The binder covers the exposed edge of the target's N-terminal strand, along with neighbouring sheet and helix surfaces. The target is the bacterial UPF0235 protein SAMN02745218_01748.

Target sequence: MVFLREEKEAVVFKVRVQPRAARNELAGLHEDALKIRLTAPPVEGEANEALRVFLARLLGVPRSQVEIAAGQKGRSKLIRVKGIAAGRILSLLETTTGARNNG

Starting 94-residue minibinder: SERERRRRELRREIEEFMRRMARRRRRINPEDEEKMEEFEERLKEFIRRLRRRFSLEEVREVLEELRRELGGESEVFIFVFGDGALELPIPVPQ

This is the structural model for those sequences.
Amino acid sequence: MVFLREEKEAVVFKVRVQPRAARNELAGLHEDALKIRLTAPPVEGEANEALRVFLARLLGVPRSQVEIAAGQKGRSKLIRVKGIAAGRILSLLETTTGARNNG
Amino acid sequence: SERERRRRELRREIEEFMRRMARRRRRINPEDEEKMEEFEERLKEFIRRLRRRFSLEEVREVLEELRRELGGESEVFIFVFGDGALELPIPVPQ
């Protein structure tokens, strides 16, 4: 069961990062979080910046609107994205998890 | 009918829970990550308990009805399952 919080002008959700992957990708779910694979090494600054860049591109928002609100040092992170609604994330989950695999 | 009785029971249970959680939410500083996580775990547990007794559609219909009746701002907590999502509104602190 994945969990999101929608605030007035932002969405908050959890990610679980898998570093040193073959490619950057949204890889489905890990417990209540989105599983994100990153090519970046497991070095806090590099992984965090790679994550912000990846999420910004994935969600179609400027990097400045993507914040790691908690978990800067761990692989489990709380992400806040301004300027989108939860539906944007729900749509990605439908296409990625195969809930609606139109393949 | 049994369906209507079941729906009224579900609605009452959700409504009571929402009121309790709104009161609890008021006492939590959103910057307190531990308290917010504990709060969110209570929401998830409640949703899990409902889903063992009621279908996704039954719960969704009641949640949508209750959300329409709220007059103020809410934080909306979203729970995603393989067969859809539920949106639980909790009124924000004023």
């Amino acid at each position: 069961m994945v969990f999101l919080r929608e605030e007035k002008e932002a969405v908050v959700f959890k990610v679980r990062v898998q570093p040193r992957a073959a490619r950057n990708e949204l890889a489905g779910l890990h417990e209540d979080a989105l599983k994100i694979r990153l090519t970046a090494p497991p070095v806090e600054g590099e992984a965090n910046e790679a994550l912000r860049v990846f999420l910004a591109r994935l969600l179609g928002v400027p990097r400045s609107q993507v914040e790691i609100a908690a978990g800067q040092k761990g692989r489990s992170k709380l992400i806040r994205v301004k300027g989108i609604a939860a539906g944007r994330i729900l749509s990605l989950l439908e296409t990625t998890t195969g809930a609606r695999n139109n393949g | 009918s049994e369906r209507e009785r079941r729906r009224r029971e579900l609605r009452r249970e959700i409504e009571e829970f929402m009121r309790r959680m709104a009161r609890r939410r008021r006492r939590i500083n959103p910057e307190d990550e531990e308290k917010m996580e504990e709060f969110e775990e209570r929401l998830k547990e409640f949703i899990r308990r409902l889903r063992r007794r009621f279908s996704l559609e039954e719960v969704r219909e009641v949640l949508e009805e209750l959300r329409r009746e709220l007059g103020g701002e809410s934080e909306v907590f979203i729970f995603v399952f393989g067969d859809g999502a539920l949106e639980l509104p909790i009124p924000v602190p004023q």

Binder residues Val76, Ile78 and Val80 pair with the target strand through backbone hydrogen bonds, while the binder's second helix lies over target Met1, Phe3 and Arg5. Residues belong to the binder unless marked as the target's. All structures and shifts in binding here are computed, not measured.

## Step 1: positions 33, 44 and 78

Today's changes are glutamine in place of both Glu33 and Lys44, and leucine in place of Ile78. Predicted call: reduces binding. In the parent sequence, Glu33 touches target Ala70, Lys44 lies over target Met1 and Phe3 and pairs with target Asp32, and Ile78 meets target Leu4 and Leu90. The variant cannot be placed reliably, so its contacts are unknown.

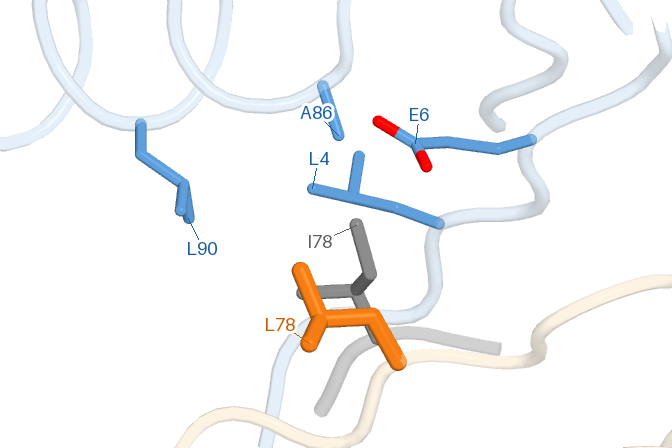
Leucine in place of Ile78 near target Leu4, Glu6, Ala86 and Leu90, with the old side chain gray, the new one orange and target residues blue. Throughout, dashed lines are the polar contacts of just the one model drawn; only those that persist from model to model count as bonds in the text.

## Step 2: positions 18, 29 and 76

All told, the variant with arginine in place of Met18, proline in place of Asn29 and threonine in place of Val76 is predicted to bind more strongly. Positions 18 and 29 have no lasting target contact before or after. Threonine, a good strand former, keeps the backbone bond to target Glu6, and Glu37 gains a salt bridge to target Lys14. No change can be credited alone, and all three carry forward.

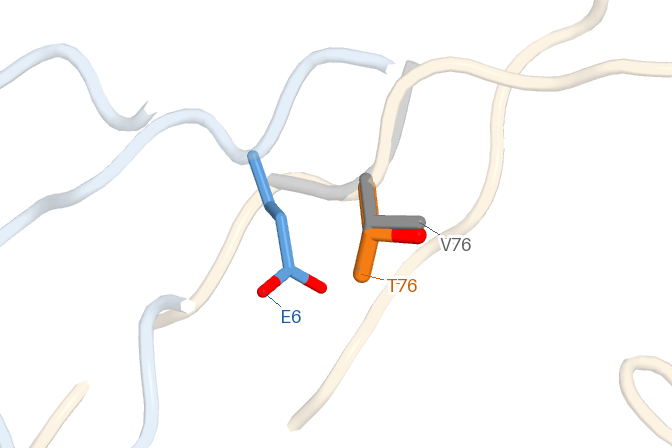
Threonine in place of Val76 beside target Glu6.

## Step 3: positions 40 and 78

In silico, serine in place of Glu40 with alanine in place of Ile78 should lower affinity. Serine still touches target Phe3 but loses the salt bridge to target Arg5. Alanine keeps the contacts with target Leu4, though it offers less nonpolar surface. Either truncation could be responsible.

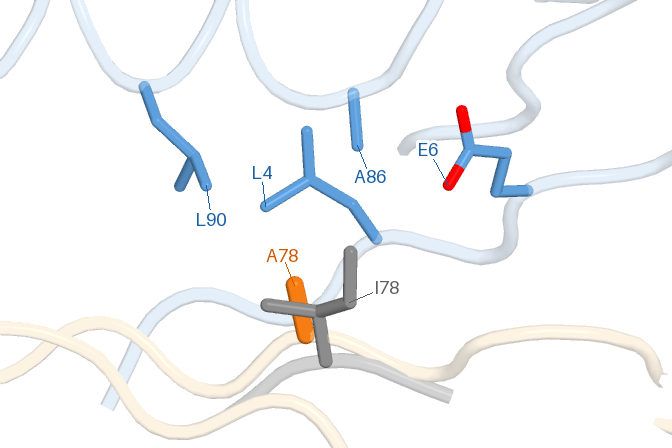
Alanine in place of Ile78 near target Leu4 and Leu90.

## Step 4: positions 33 and 76

Next come phenylalanine in place of Glu33 and glutamine in place of Thr76. Predicted call: binding is about the same. The ring extends contact from target Ala70 to target Ala69 and Leu78, and glutamine retains the backbone bond to target Glu6. The added packing brings no net benefit, so the parent sequence stands.

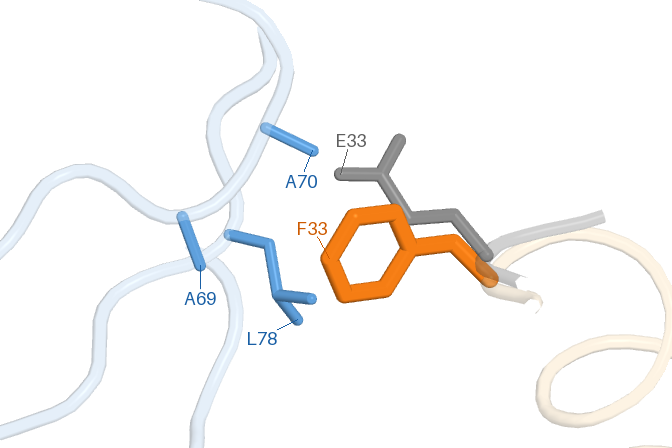
Phenylalanine in place of Glu33 near target Ala69, Ala70 and Leu78.

## Step 5: positions 82 and 85

Overall, the variant with proline in place of Gly82 and valine in place of Ala85 is expected to bind more strongly. Position 82 stays clear of the target, while valine newly grazes target Leu90. That explains little, although proline may stiffen the loop and valine may steady the second strand. Both join the parent sequence.

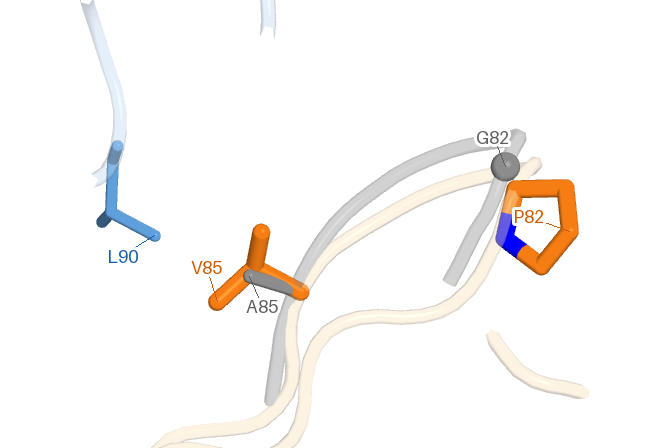
Valine in place of Ala85 and proline in place of Gly82, with target Leu90.

## Step 6: positions 31 and 64

In silico, glycine in place of Glu31 with arginine in place of Glu64 should raise affinity. Neither glutamate holds a target contact, nor does the new loop glycine, and Arg64 on the third helix only brushes target Gly103. The contacts leave the gain unexplained. Both changes are kept.

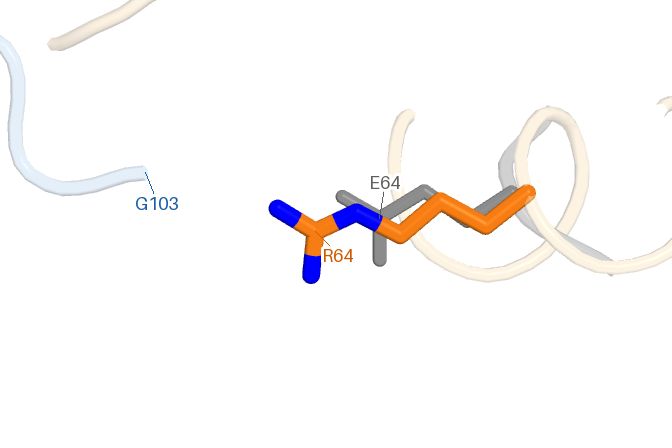
Arginine in place of Glu64 near target Gly103.

## Step 7: positions 37, 64 and 77

This step puts lysine in place of Glu37, serine in place of Arg64 and histidine in place of Phe77. Predicted call: reduces binding. The charge reversal removes the salt bridge to target Lys14, and serine no longer reaches target Gly103. Histidine still rests on target Phe3 and Arg5 but is more polar. The lost bridge and the less hydrophobic ring are both plausible causes.

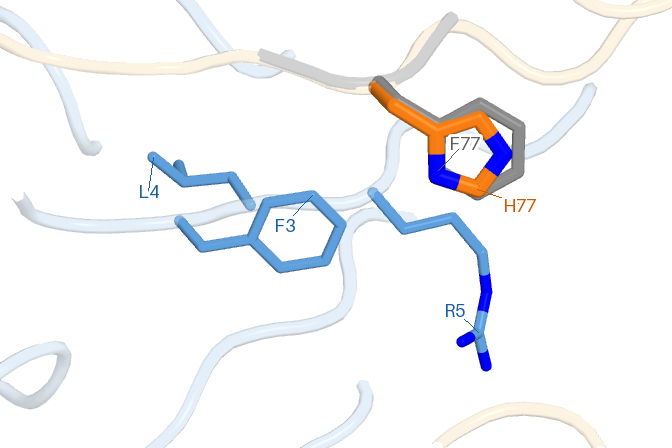
Histidine in place of Phe77 beside target Phe3, Leu4 and Arg5.

## Step 8: positions 76, 84 and 85

All told, the variant with asparagine in place of Thr76, aspartate in place of Gly84 and isoleucine in place of Val85 is modelled to bind more weakly. The backbone bond to target Glu6 survives and isoleucine sits more fully against target Leu90, but faint contacts with target Arg100 and Asn101 disappear. Asparagine and aspartate are poor strand formers, which may outweigh the packing.

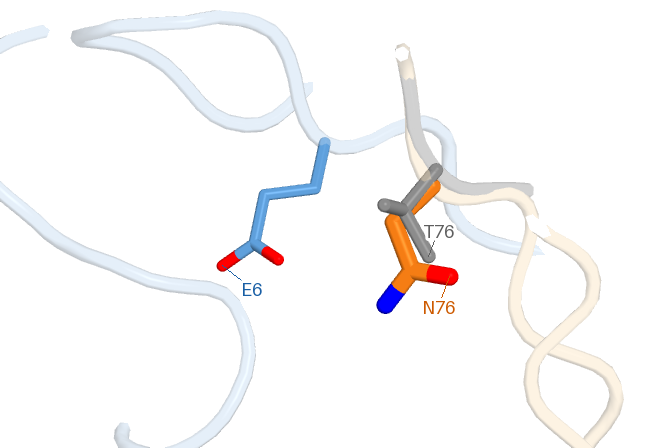
Asparagine in place of Thr76 beside target Glu6.

## Step 9: positions 81 and 85

By computation, histidine in place of Phe81 with alanine in place of Val85 should lower affinity. Histidine stays against target Met1, while alanine trades light contact with target Leu90 and Asn101 for a graze of target Asn102. Both changes reduce hydrophobicity near nonpolar target side chains, a possible cause.

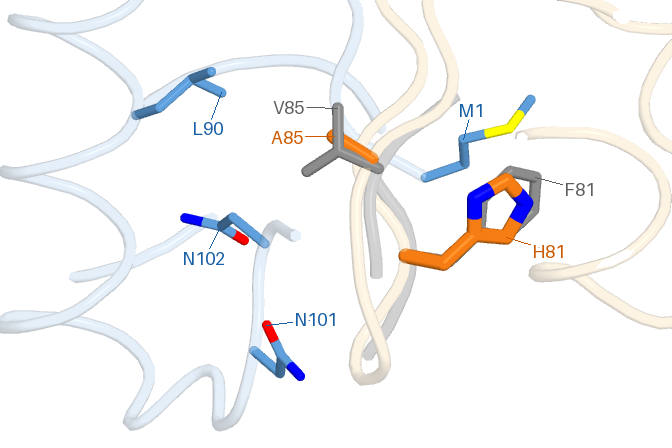
Histidine in place of Phe81 and alanine in place of Val85, with target Met1, Leu90, Asn101 and Asn102.

## Step 10: positions 75 and 82

The changes are glutamine in place of Glu75 and leucine in place of Pro82. Predicted call: greatly reduces binding. Glutamine removes a like-charge approach to target Glu7, rests on target Arg5 and hydrogen-bonds to the backbone of target Glu6. Position 82 shifts its light touch from target Arg100 to target Thr97 and Ala99. However, Glu73 loses its salt bridge to target Lys8. That loss, or a looser loop, may outweigh the local gains.

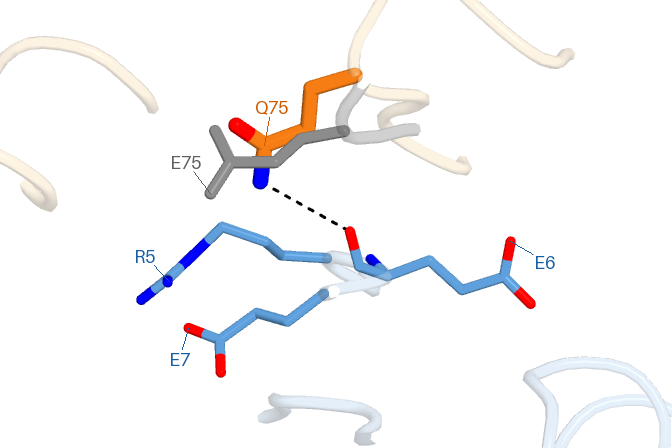
Glutamine in place of Glu75 beside target Arg5, Glu6 and Glu7.

## Step 11: positions 33 and 36

Overall, the variant with arginine in place of Glu33 and glutamine in place of Met36 is predicted to bind far more weakly. In the current parent sequence, Glu33 forms salt bridges with target Arg5 and Arg80 and touches target Leu78. Arginine meets only target Ala70, and glutamine loosens methionine's packing against target Arg5. Both changes probably weaken the hold on this basic patch.

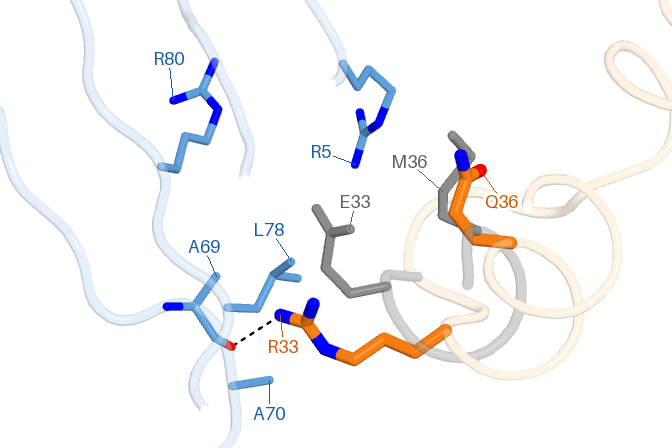
Arginine in place of Glu33 and glutamine in place of Met36, near target Arg5, Ala70, Leu78 and Arg80.

## Step 12: positions 44, 81 and 85

In silico, glutamate in place of Lys44, tyrosine in place of Phe81 and proline in place of Val85 should sharply lower affinity. Position 44 loses its salt bridge to target Asp32 and its packing against target Phe3, and now only skims target Met1. Tyrosine stays on that methionine, but Arg48 leaves it, and Val80 leaves target Leu93. Proline drops valine's light contacts and may distort the second strand, so the charge reversal is not the only suspect.

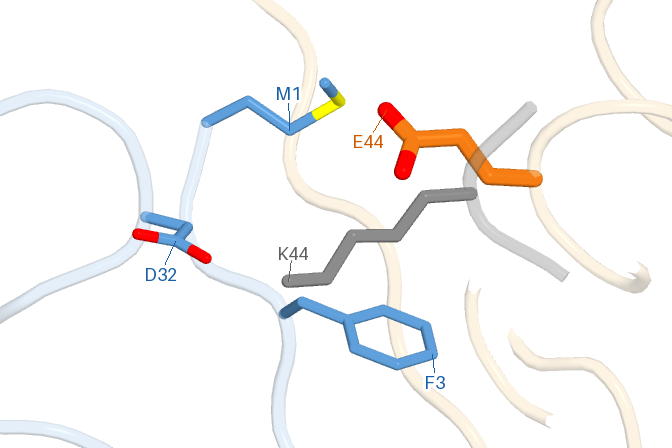
Glutamate in place of Lys44 near target Met1, Phe3 and Asp32.

## Step 13: positions 78 and 83

Next are tryptophan in place of Ile78 and glutamine in place of Asp83. Predicted call: reduces binding. Tryptophan keeps target Leu4 and Leu90, reaches target Ala86 and hydrogen-bonds to target Glu6. Position 83 gains a backbone hydrogen bond to target Asn102. These richer contacts do not explain the decline, though the bulky ring may strain the fit.

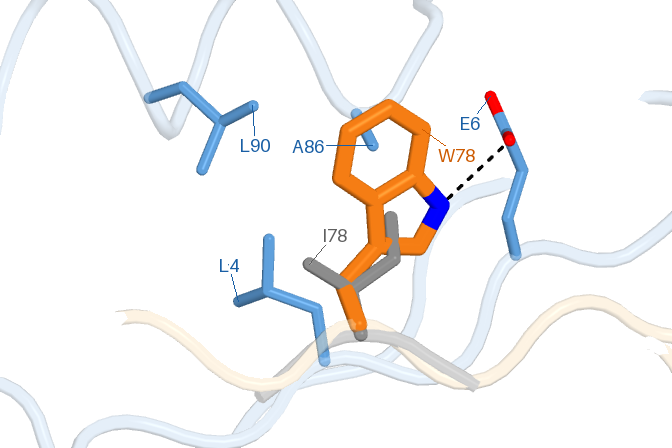
Tryptophan in place of Ile78 among target Leu4, Glu6, Ala86 and Leu90.

## Step 14: positions 33 and 75

All told, the variant with tyrosine in place of Glu33 and glutamine in place of Glu75 is expected to bind much more weakly. Tyrosine lies against target Ala69 and Leu78 but forfeits the bridges to target Arg5 and Arg80. As in step 10, Gln75 rests on target Arg5 and Glu73 loses target Lys8. An aromatic at 33 is tolerated in step 4, which casts suspicion on Gln75, although the parent sequence differs there.

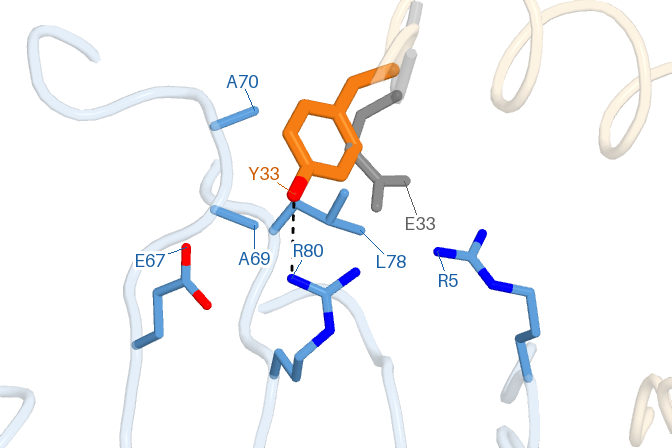
Tyrosine in place of Glu33 near target Arg5, Ala69, Leu78 and Arg80.

## Step 15: positions 25 and 53

By computation, leucine in place of Arg25 with glutamate in place of Arg53 should lower affinity. Neither helical position engages the target before or after, and Val85 gains packing against target Asn101. The contacts offer no explanation, but the binder's fold or net charge might matter.

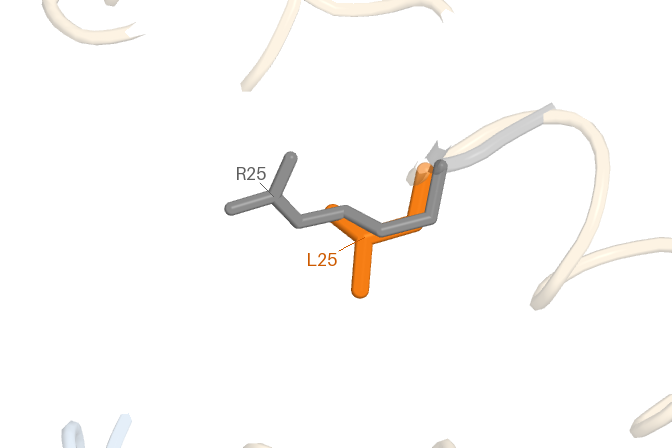
Leucine in place of Arg25, with no target residue near enough to draw.

## Step 16: positions 37 and 77

This step puts methionine in place of Glu37 and isoleucine in place of Phe77. Predicted call: greatly reduces binding. The salt bridge to target Lys14 disappears, and isoleucine meets target Phe3 and Arg5 without a flat aromatic face. Step 7 also alters both positions, so their contributions cannot be separated.

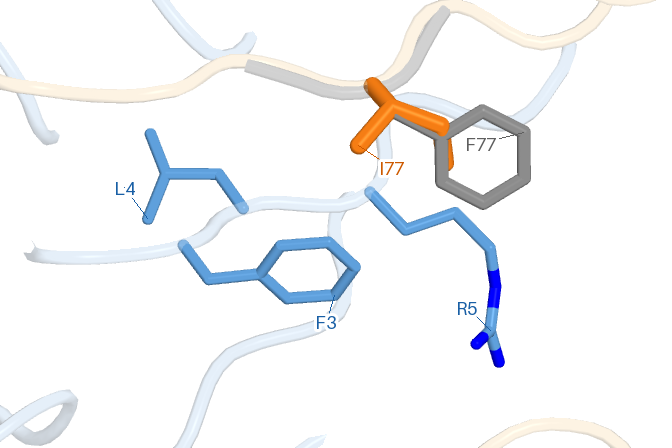
Isoleucine in place of Phe77 beside target Phe3, Leu4 and Arg5.

## Step 17: positions 44, 80 and 81

Overall, the variant with arginine in place of Lys44, isoleucine in place of Val80 and asparagine in place of Phe81 is predicted to bind far more weakly. Despite keeping the charge, arginine loses target Asp32, Met1 and Phe3. Isoleucine stays paired with target Val2 but swaps target Leu93 for target Leu4 and Leu90. Asparagine hardly reaches target Met1, which also loses Arg48 while gaining Ile47. Poorer cover of the target's N-terminus is a plausible cause.

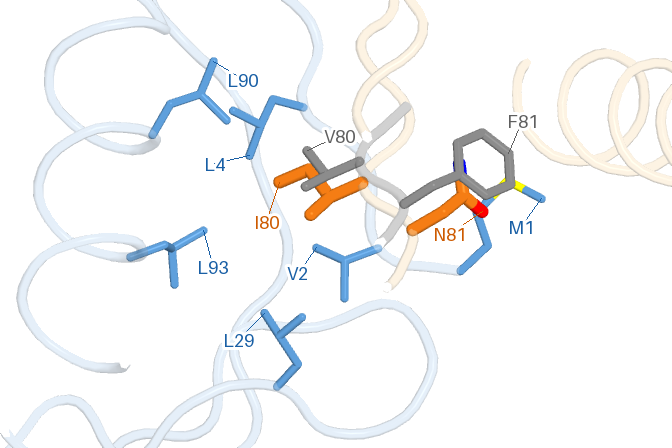
Isoleucine in place of Val80 and asparagine in place of Phe81, near target Met1, Val2, Leu4, Leu90 and Leu93.

## The resulting design

The best design comes from step 6 and is predicted to bind far better than the start. It carries Arg18, Pro29, Gly31, Arg64, Thr76, Pro82 and Val85.

Final sequence: SERERRRRELRREIEEFRRRMARRRRRIPPGDEEKMEEFEERLKEFIRRLRRRFSLEEVREVLRELRRELGGESETFIFVFPDGVLELPIPVPQ

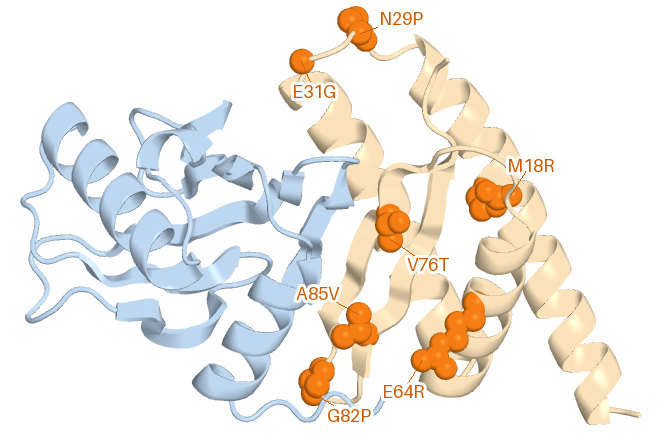
The final complex, with the target pale blue, the binder pale orange and side chains that differ from the start as orange spheres.

## What this target wants

The predictions favor a strand whose positions 76, 78 and 80 pair with target Glu6, Leu4 and Val2, using β-branched side chains: threonine, isoleucine and valine. Phenylalanines at 77, 79 and 81 cover target Met1 and Phe3, though 79 is untested. Around this core, they favor complementary charges: Glu33 and Glu40 for target Arg5, Glu37 for target Lys14, Glu73 for target Lys8, and lysine at 44 for target Asp32.

The predicted gains come with this core preserved and mostly peripheral changes, including loop prolines and Val85. Because every step combines changes, advice on single positions remains an inference. The predictions disfavor reversed charges at 33, 37 or 44, more polar replacements for the phenylalanines, a much smaller or larger residue at 78, glutamine at 75, and poor strand formers within the strands.